Mutating a minibinder against the plasmid stabilization system protein ParE

The target is the plasmid stabilization system protein ParE from Gammaproteobacteria.

Target sequence: MRLKFTHESFNDLVRLREFIAEKNPSAAEKYARKLMSTIQNLIINPELGKILDEKPDVRELVAGNYIVRYSLRGDIIYILKVWHGKEYR

Starting binder sequence: EEELFFEIDEEIQEDIRKIATLAPDLPPSEVFLMFLAIIAHSMKGNPDEAYEAAKKKVENVKDPEIREAILNVIRRLIKRIARQFEELQ

The two are predicted to dock like this:
């Protein structure tokens, strides 16, 4: 599977790095490991995410507090949004 | 809108795996954080800052031949990523 990021999801990765960087070293490692494993699991099992009712070409994977919104087109995973539920608090 | 994609292609994935292989004592989460740092700096058109951020993650690798091999892979990875960001802009 190939990963492509939209401009928006690309900015999301930068924001997530900053979110992780604000944690103490132990917490930062845990947050980074979970984000990494979420993306890896998506690559291995692209259909893990739940299809959105109003956008049947769009899926959403929830892994812990990480949410990844994406589409599948052939062998390409299009990452549309990525965030952590605690970023908004 | 949807036309602006960054791709984590097979060459980028192979470089990340090679760094992890060369530095087995570096946790995979740290390799991932280094990758995110490269992305953040490359997005701003700052490949020297991307290199310095990545170099800091591997500064504790004691074998100088191994450390230099990792740095060569990092330089190649930065080139691949920076090229894509120039195409996105």
């Amino acid at each position: 599977m190939r990963l492509k990021f939209t401009h928006e999801s690309f900015n999301d990765l930068v924001r997530l790095r900053e979110f992780i960087a604000e944690k103490n070293p132990s917490a930062a490692e845990k947050y980074a490991r979970k984000l990494m494993s979420t993306i890896q699991n998506l690559i291995i099992n692209p259909e893990l995410g739940k299809i959105l009712d109003e956008k049947p070409d769009v899926r959403e994977l929830v892994a812990g507090n990480y949410i990844v919104r994406y589409s599948l087109r052939g062998d390409i995973i299009y990452i549309l949004k990525v965030w952590h539920g605690k970023e908004y608090r | 809108e949807e036309e602006l994609f960054f791709e984590i292609d097979e060459e980028i994935q192979e470089d990340i795996r090679k760094i992890a292989t060369l530095a087995p004592d570096l946790p995979p989460s740290e390799v991932f954080l280094m990758f995110l740092a490269i992305i953040a700096h490359s997005m701003k058109g700052n490949p020297d800052e991307a290199y310095e951020a990545a170099k800091k993650k591997v500064e504790n690798v004691k074998d100088p031949e191994i450390r230099e091999a990792i740095l060569n892979v990092i330089r190649r990875l930065i080139k691949r990523i920076a090229r894509q960001f120039e195409e996105l802009q």

All structures and binding outcomes described here are computed predictions, and none has been measured in an experiment.

Trial 1. The mutation F6V, in strand 1 of the starting binder, is expected to hurt binding greatly. Binder F6 makes a backbone hydrogen bond with target F5 and rests its ring against target F5 and F10. With valine, the binder has no reliable placement on the target. Valine suits a strand, so the likelier trouble is the loss of aromatic packing that this design depends on. The starting design remains the parent sequence.

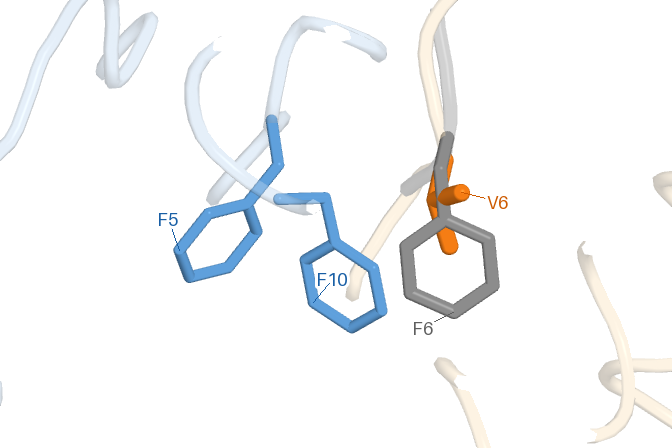
Binder F6V near target F5 and F10, with the old side chain in gray, the new one in orange and target residues in blue. The close-ups each come from a single predicted structure, whose polar contacts are dashed; the discussion ignores those that don't recur across predictions.

Trial 2. Further along strand 1, I8W is expected to hurt. Binder I8 pairs its backbone with target L3 and packs against target L3 and F5, whereas the tryptophan variant gives no dependable complex. Tryptophan is also hydrophobic, which suggests that its size and shape are the difficulty.

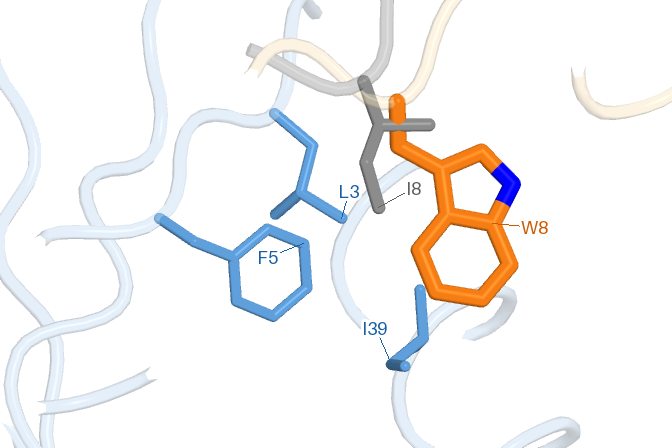
Binder I8W with target L3, F5 and I39.

Trial 3. In helix 2 of the binder, L33Q is expected to hurt severely. The leucine lies against A32 on a target helix, and with glutamine the binding arrangement becomes uncertain. Alanine offers only a methyl side chain, so a polar amide beside it may give up water without finding a hydrogen bond partner.

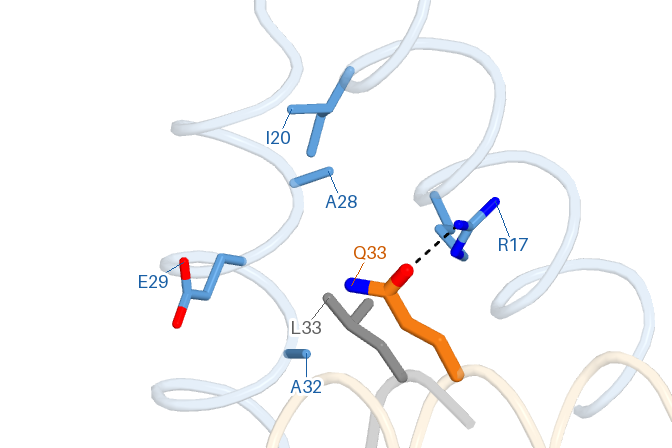
Binder L33Q among target R17, I20, A28, E29 and A32.

Trial 4. At the same position, L33N is expected to hurt, though less than glutamine. A shorter amide now replaces the leucine that touches target A32, and again no trustworthy complex emerges. Both results point to a need for a nonpolar side chain, but the contacts do not explain why asparagine costs less.

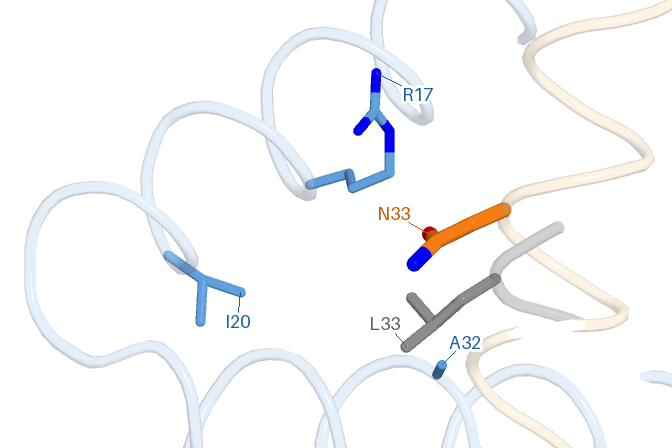
Binder L33N beside target R17, I20 and A32.

Trial 5. One turn along helix 2, L36A is expected to help greatly. Binder L36 packs against target L13 and R17; with alanine, the binder shifts and this position meets target F10. Strand 1 gains packing too: binder F5 with target L80, binder E7 with target R2, and binder I8 with target F10. In exchange, binder S29 loses its hydrogen bond to target E29, and binder F32 leaves target L35 and M36. A plausible reading is that the smaller side chain lets the helix and strand settle into a better overall fit. The L36A design becomes the parent sequence.

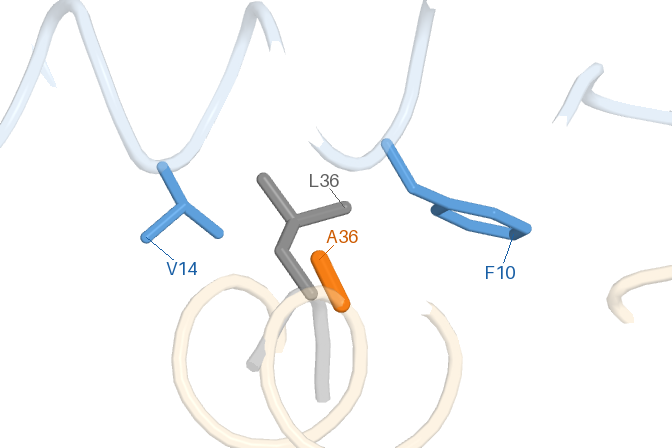
Binder L36A with target F10 and V14, the old binder laid onto the new pose.

Trial 6. On strand 1 of the new parent sequence, E7T is expected to hurt badly. Binder E7 forms a salt bridge with target R2 and lies along target R2 and K4. The threonine variant cannot be placed with confidence. Although threonine favors strands, it is short and neutral, and probably cannot replace an acid beside these basic residues.

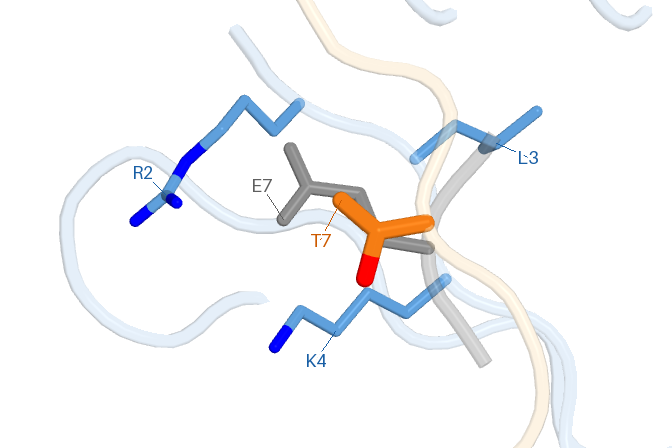
Binder E7T opposite target R2, L3 and K4.

Trial 7. Back in helix 2, A36R is expected to hurt a great deal. The alanine sits against target F10, and arginine leaves the complex poorly defined. Alanine has now fared better than both leucine and arginine, consistent with a tight space. Burying a positive charge against a nonpolar surface may add to the cost.

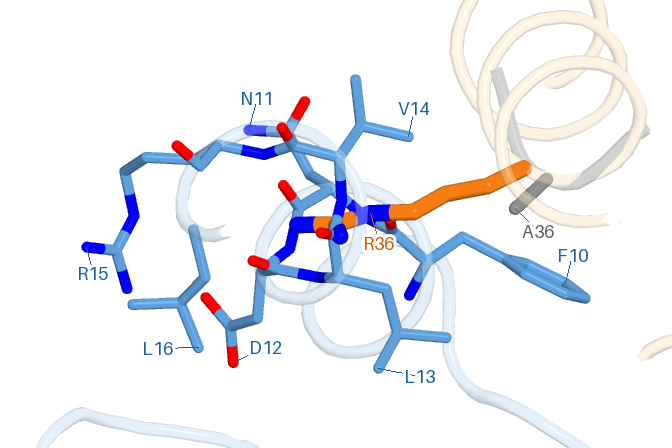
Binder A36R laid onto the earlier design's pose, with target residues F10 through L16.

Trial 8. Later in helix 2, M43R is expected to do considerable harm to binding. Binder M43 packs against the rings of target H7 and F10, while the arginine variant finds no convincing position. Both side chains are long and flexible, so the likely problem is the exchange of a nonpolar thioether for a charged group that prefers water.

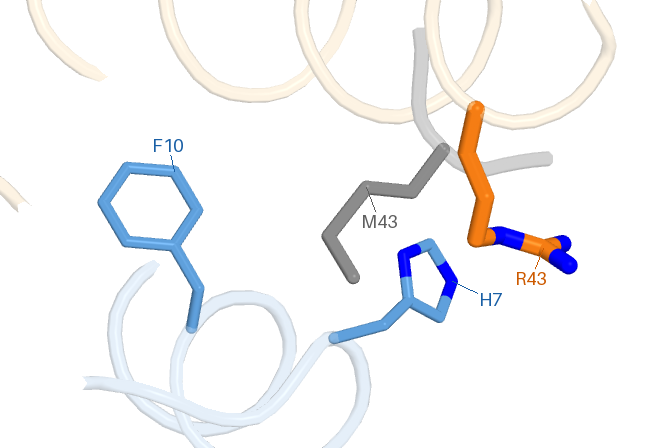
Binder M43R next to target H7 and F10.

Trial 9. The strand 1 mutation E7W is expected to hurt sharply. Tryptophan cannot reproduce the glutamate's salt bridge to target R2, and no reliable complex is predicted, even though an indole ring could in principle lie along target R2 or K4. With a small neutral residue and a large one both faring poorly, the negative charge appears to matter.

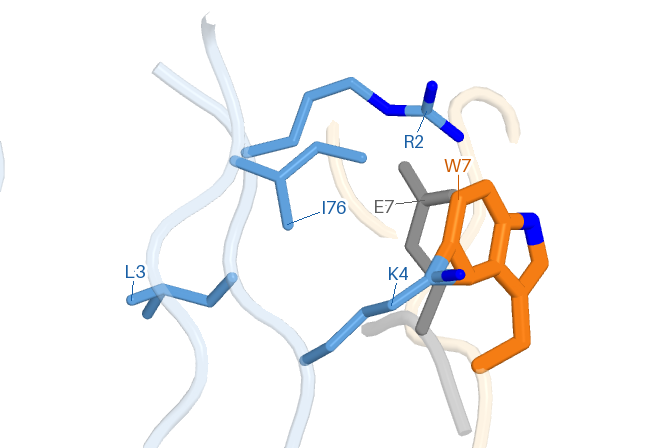
Binder E7W with target R2, L3, K4 and I76.

Trial 10. Made this time in the parent sequence carrying L36A, F6V is expected to help. Valine keeps the backbone hydrogen bond to target F5 and the packing against target F10, and binder F32 regains contact with target M36. Unlike in trial 1, the phenylalanine being replaced no longer packs against target F5. Its ring may therefore be dispensable in the shifted arrangement, where a compact, strand-favoring valine is enough. A mutation's effect can thus reverse when the surrounding sequence changes. The parent sequence now carries F6V and L36A.

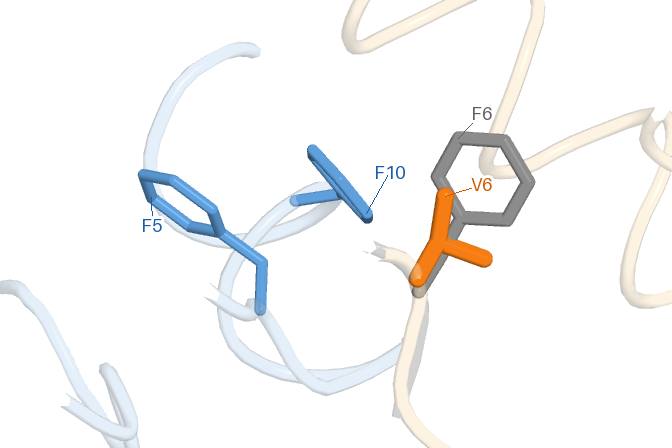
Binder F6V alongside target F5 and F10.

Trial 11. Trimming a strand 1 side chain with I8V is expected to hurt greatly. Binder I8 hydrogen bonds through its backbone to target L3 and now packs against target F5 and F10. Valine is only one carbon smaller, yet the binder's placement becomes uncertain. Taken with the tryptophan result in the starting design, this suggests a site closely matched to isoleucine.

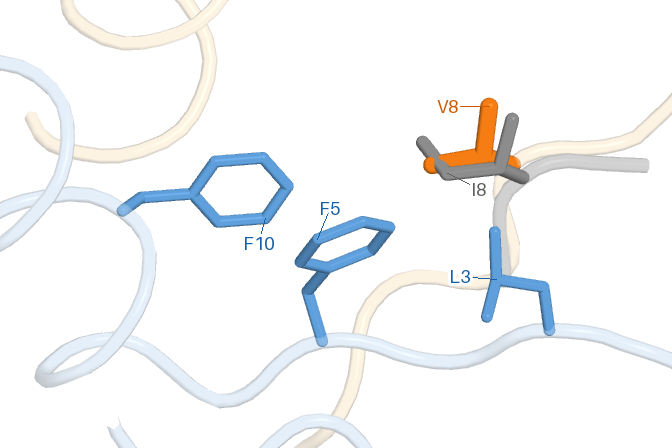
Binder I8V near target L3, F5 and F10.

Trial 12. With L33W in helix 2, binding is expected to suffer heavily. In this parent sequence, binder L33 nestles among target L13, R17 and A32, and the tryptophan variant yields no credible complex. The broad, rigid indole probably does not fit there, so nonpolar character alone seems insufficient.

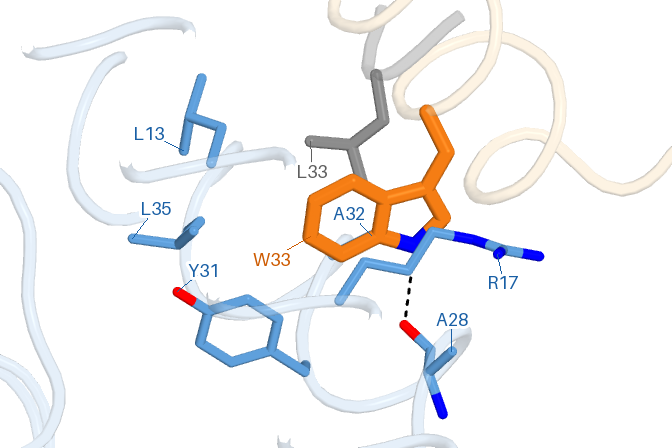
Binder L33W among target L13, R17, A28, Y31, A32 and L35.

Trial 13. The helix 2 mutation A37Q is expected to hurt severely. The methyl group of binder A37 touches target V14, and with glutamine the prediction settles on no clear arrangement. The helices approach closely here, likely leaving little room for a longer, polar side chain against the valine.

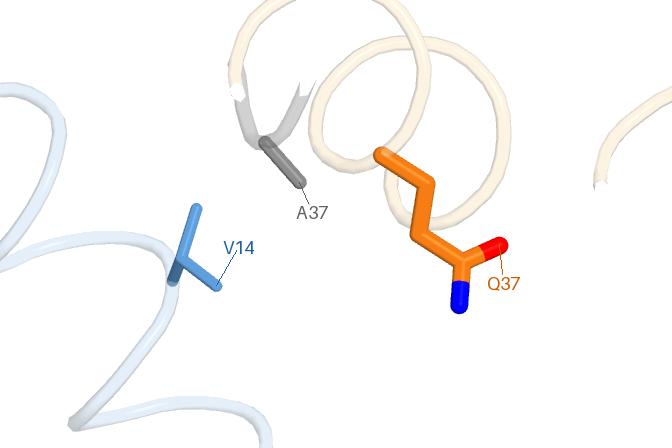
Binder A37Q facing target V14.

Trial 14. A turn further along, A40S is expected to hurt. Binder A40 hydrogen bonds to target H7 through its backbone. Serine also hydrogen bonds to that histidine, but binder M43 loses its packing against target F10. The hydroxyl may nudge this part of the helix, giving up a nonpolar contact for little in return.

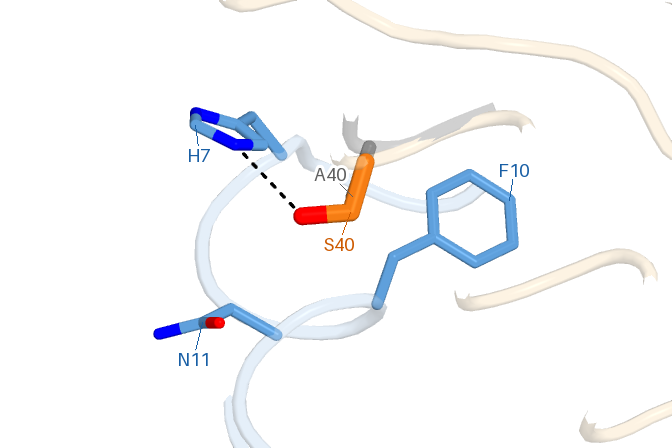
Binder A40S with target H7, F10 and N11.

Trial 15. In strand 1 of the binder, F5Y is expected to leave binding about the same. The phenylalanine spreads across target K4, F5, T6, Y78 and L80, and tyrosine retains these contacts except the one with target L80. The shared aromatic ring seems to do the work, with no evident benefit from the hydroxyl. The parent sequence keeps phenylalanine.

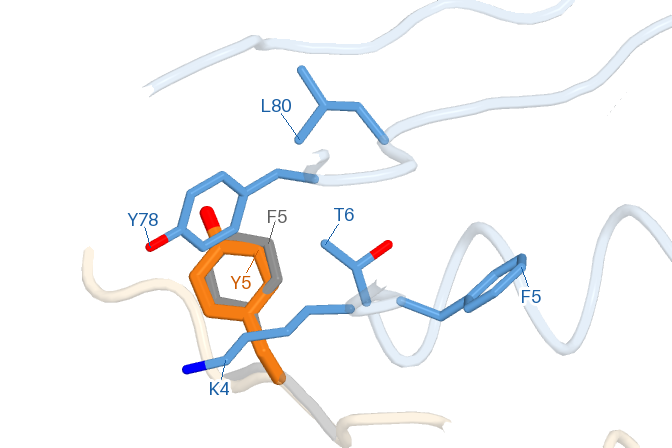
Binder F5Y with target K4, F5, T6, Y78 and L80.

Trial 16. Near the start of helix 2, F32V is expected to hurt badly. Binder F32 reaches a hydrophobic patch made of target F5, L13, M36 and I39, and the valine variant has no dependable docking position. Valine is probably too short to span this patch, and its branching near the backbone is also less suited to a helix.

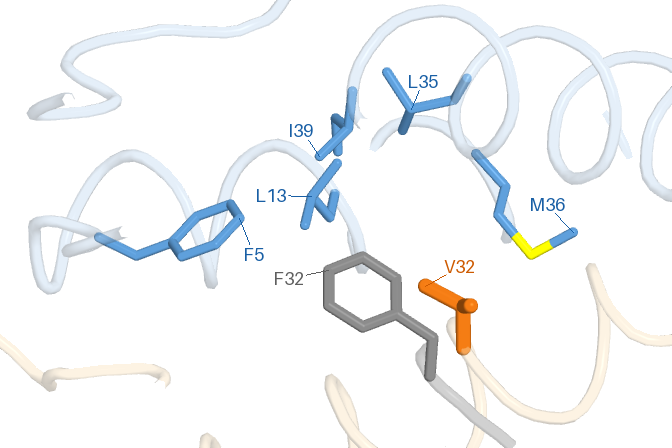
Binder F32V among target F5, L13, L35, M36 and I39.

Trial 17. At the neighboring helix position, L33F is expected to hurt greatly. Phenylalanine keeps the leucine's contacts with target L13, R17 and A32 and adds target L35. Binder P27 also gains contact with target E29, and binder A36 with target L13. However, binder F32 parts from target F5, and binder A37 from target V14. The larger ring may push its neighbors out of place, in which case the added contacts are a poor trade for those lost. The parent sequence is unchanged.

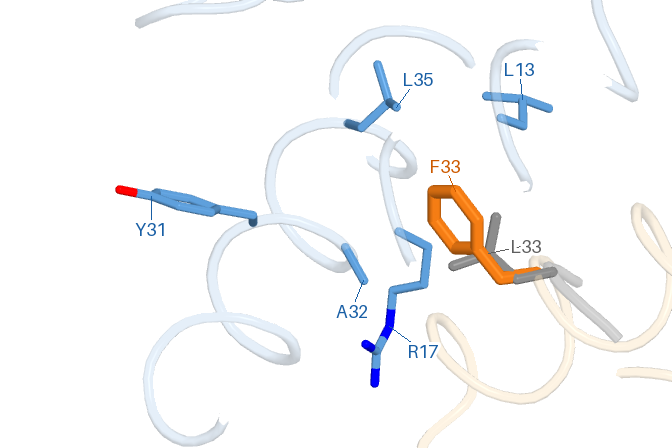
Binder L33F with target L13, R17, Y31, A32 and L35.

The best design overall carries L36A and F6V, and it is predicted to bind far better than the starting design, with a confidently modelled interface.

Final binder sequence: EEELFVEIDEEIQEDIRKIATLAPDLPPSEVFLMFAAIIAHSMKGNPDEAYEAAKKKVENVKDPEIREAILNVIRRLIKRIARQFEELQ

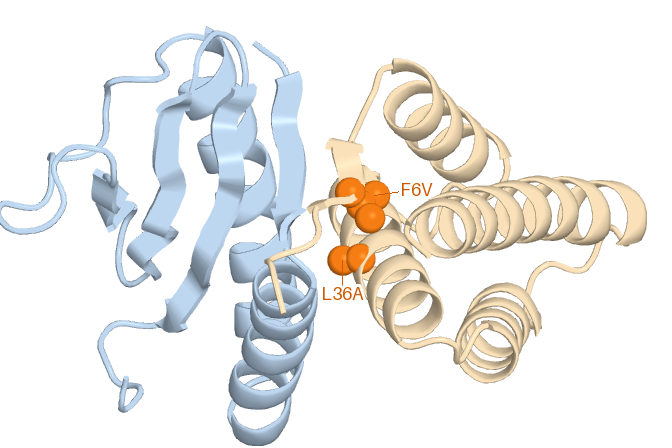
The whole final complex, with the target in pale blue, the binder in pale orange and the side chains changed by F6V and L36A as orange spheres.

The predictions favor a binder that pairs a strand with the backbone of target L3 and F5 and lays a helix over the adjoining nonpolar surface. Target F10 is central to both, touching binder V6, I8, A36, I39 and M43. On the binder strand, the preferred residues are an aromatic at position 5, either phenylalanine or tyrosine, a glutamate at 7 to meet target R2, and an isoleucine at 8. Valine is favored at binder position 6 when position 36 is alanine, but strongly disfavored in the starting design.

On the binder helix, the predictions favor phenylalanine at 32 to span the hydrophobic patch, leucine at 33 between target L13, R17 and A32, and methionine at 43 against target H7 and F10. Alanine is preferred at binder positions 36, 37 and 40, where the helix passes target F10, V14 and H7. The binder changes to avoid, as modelled, are removing the charge at 7, resizing 8, shrinking 32, placing an amide or an aromatic ring at 33, adding bulk or polarity at the alanines, and putting a positive charge at 43.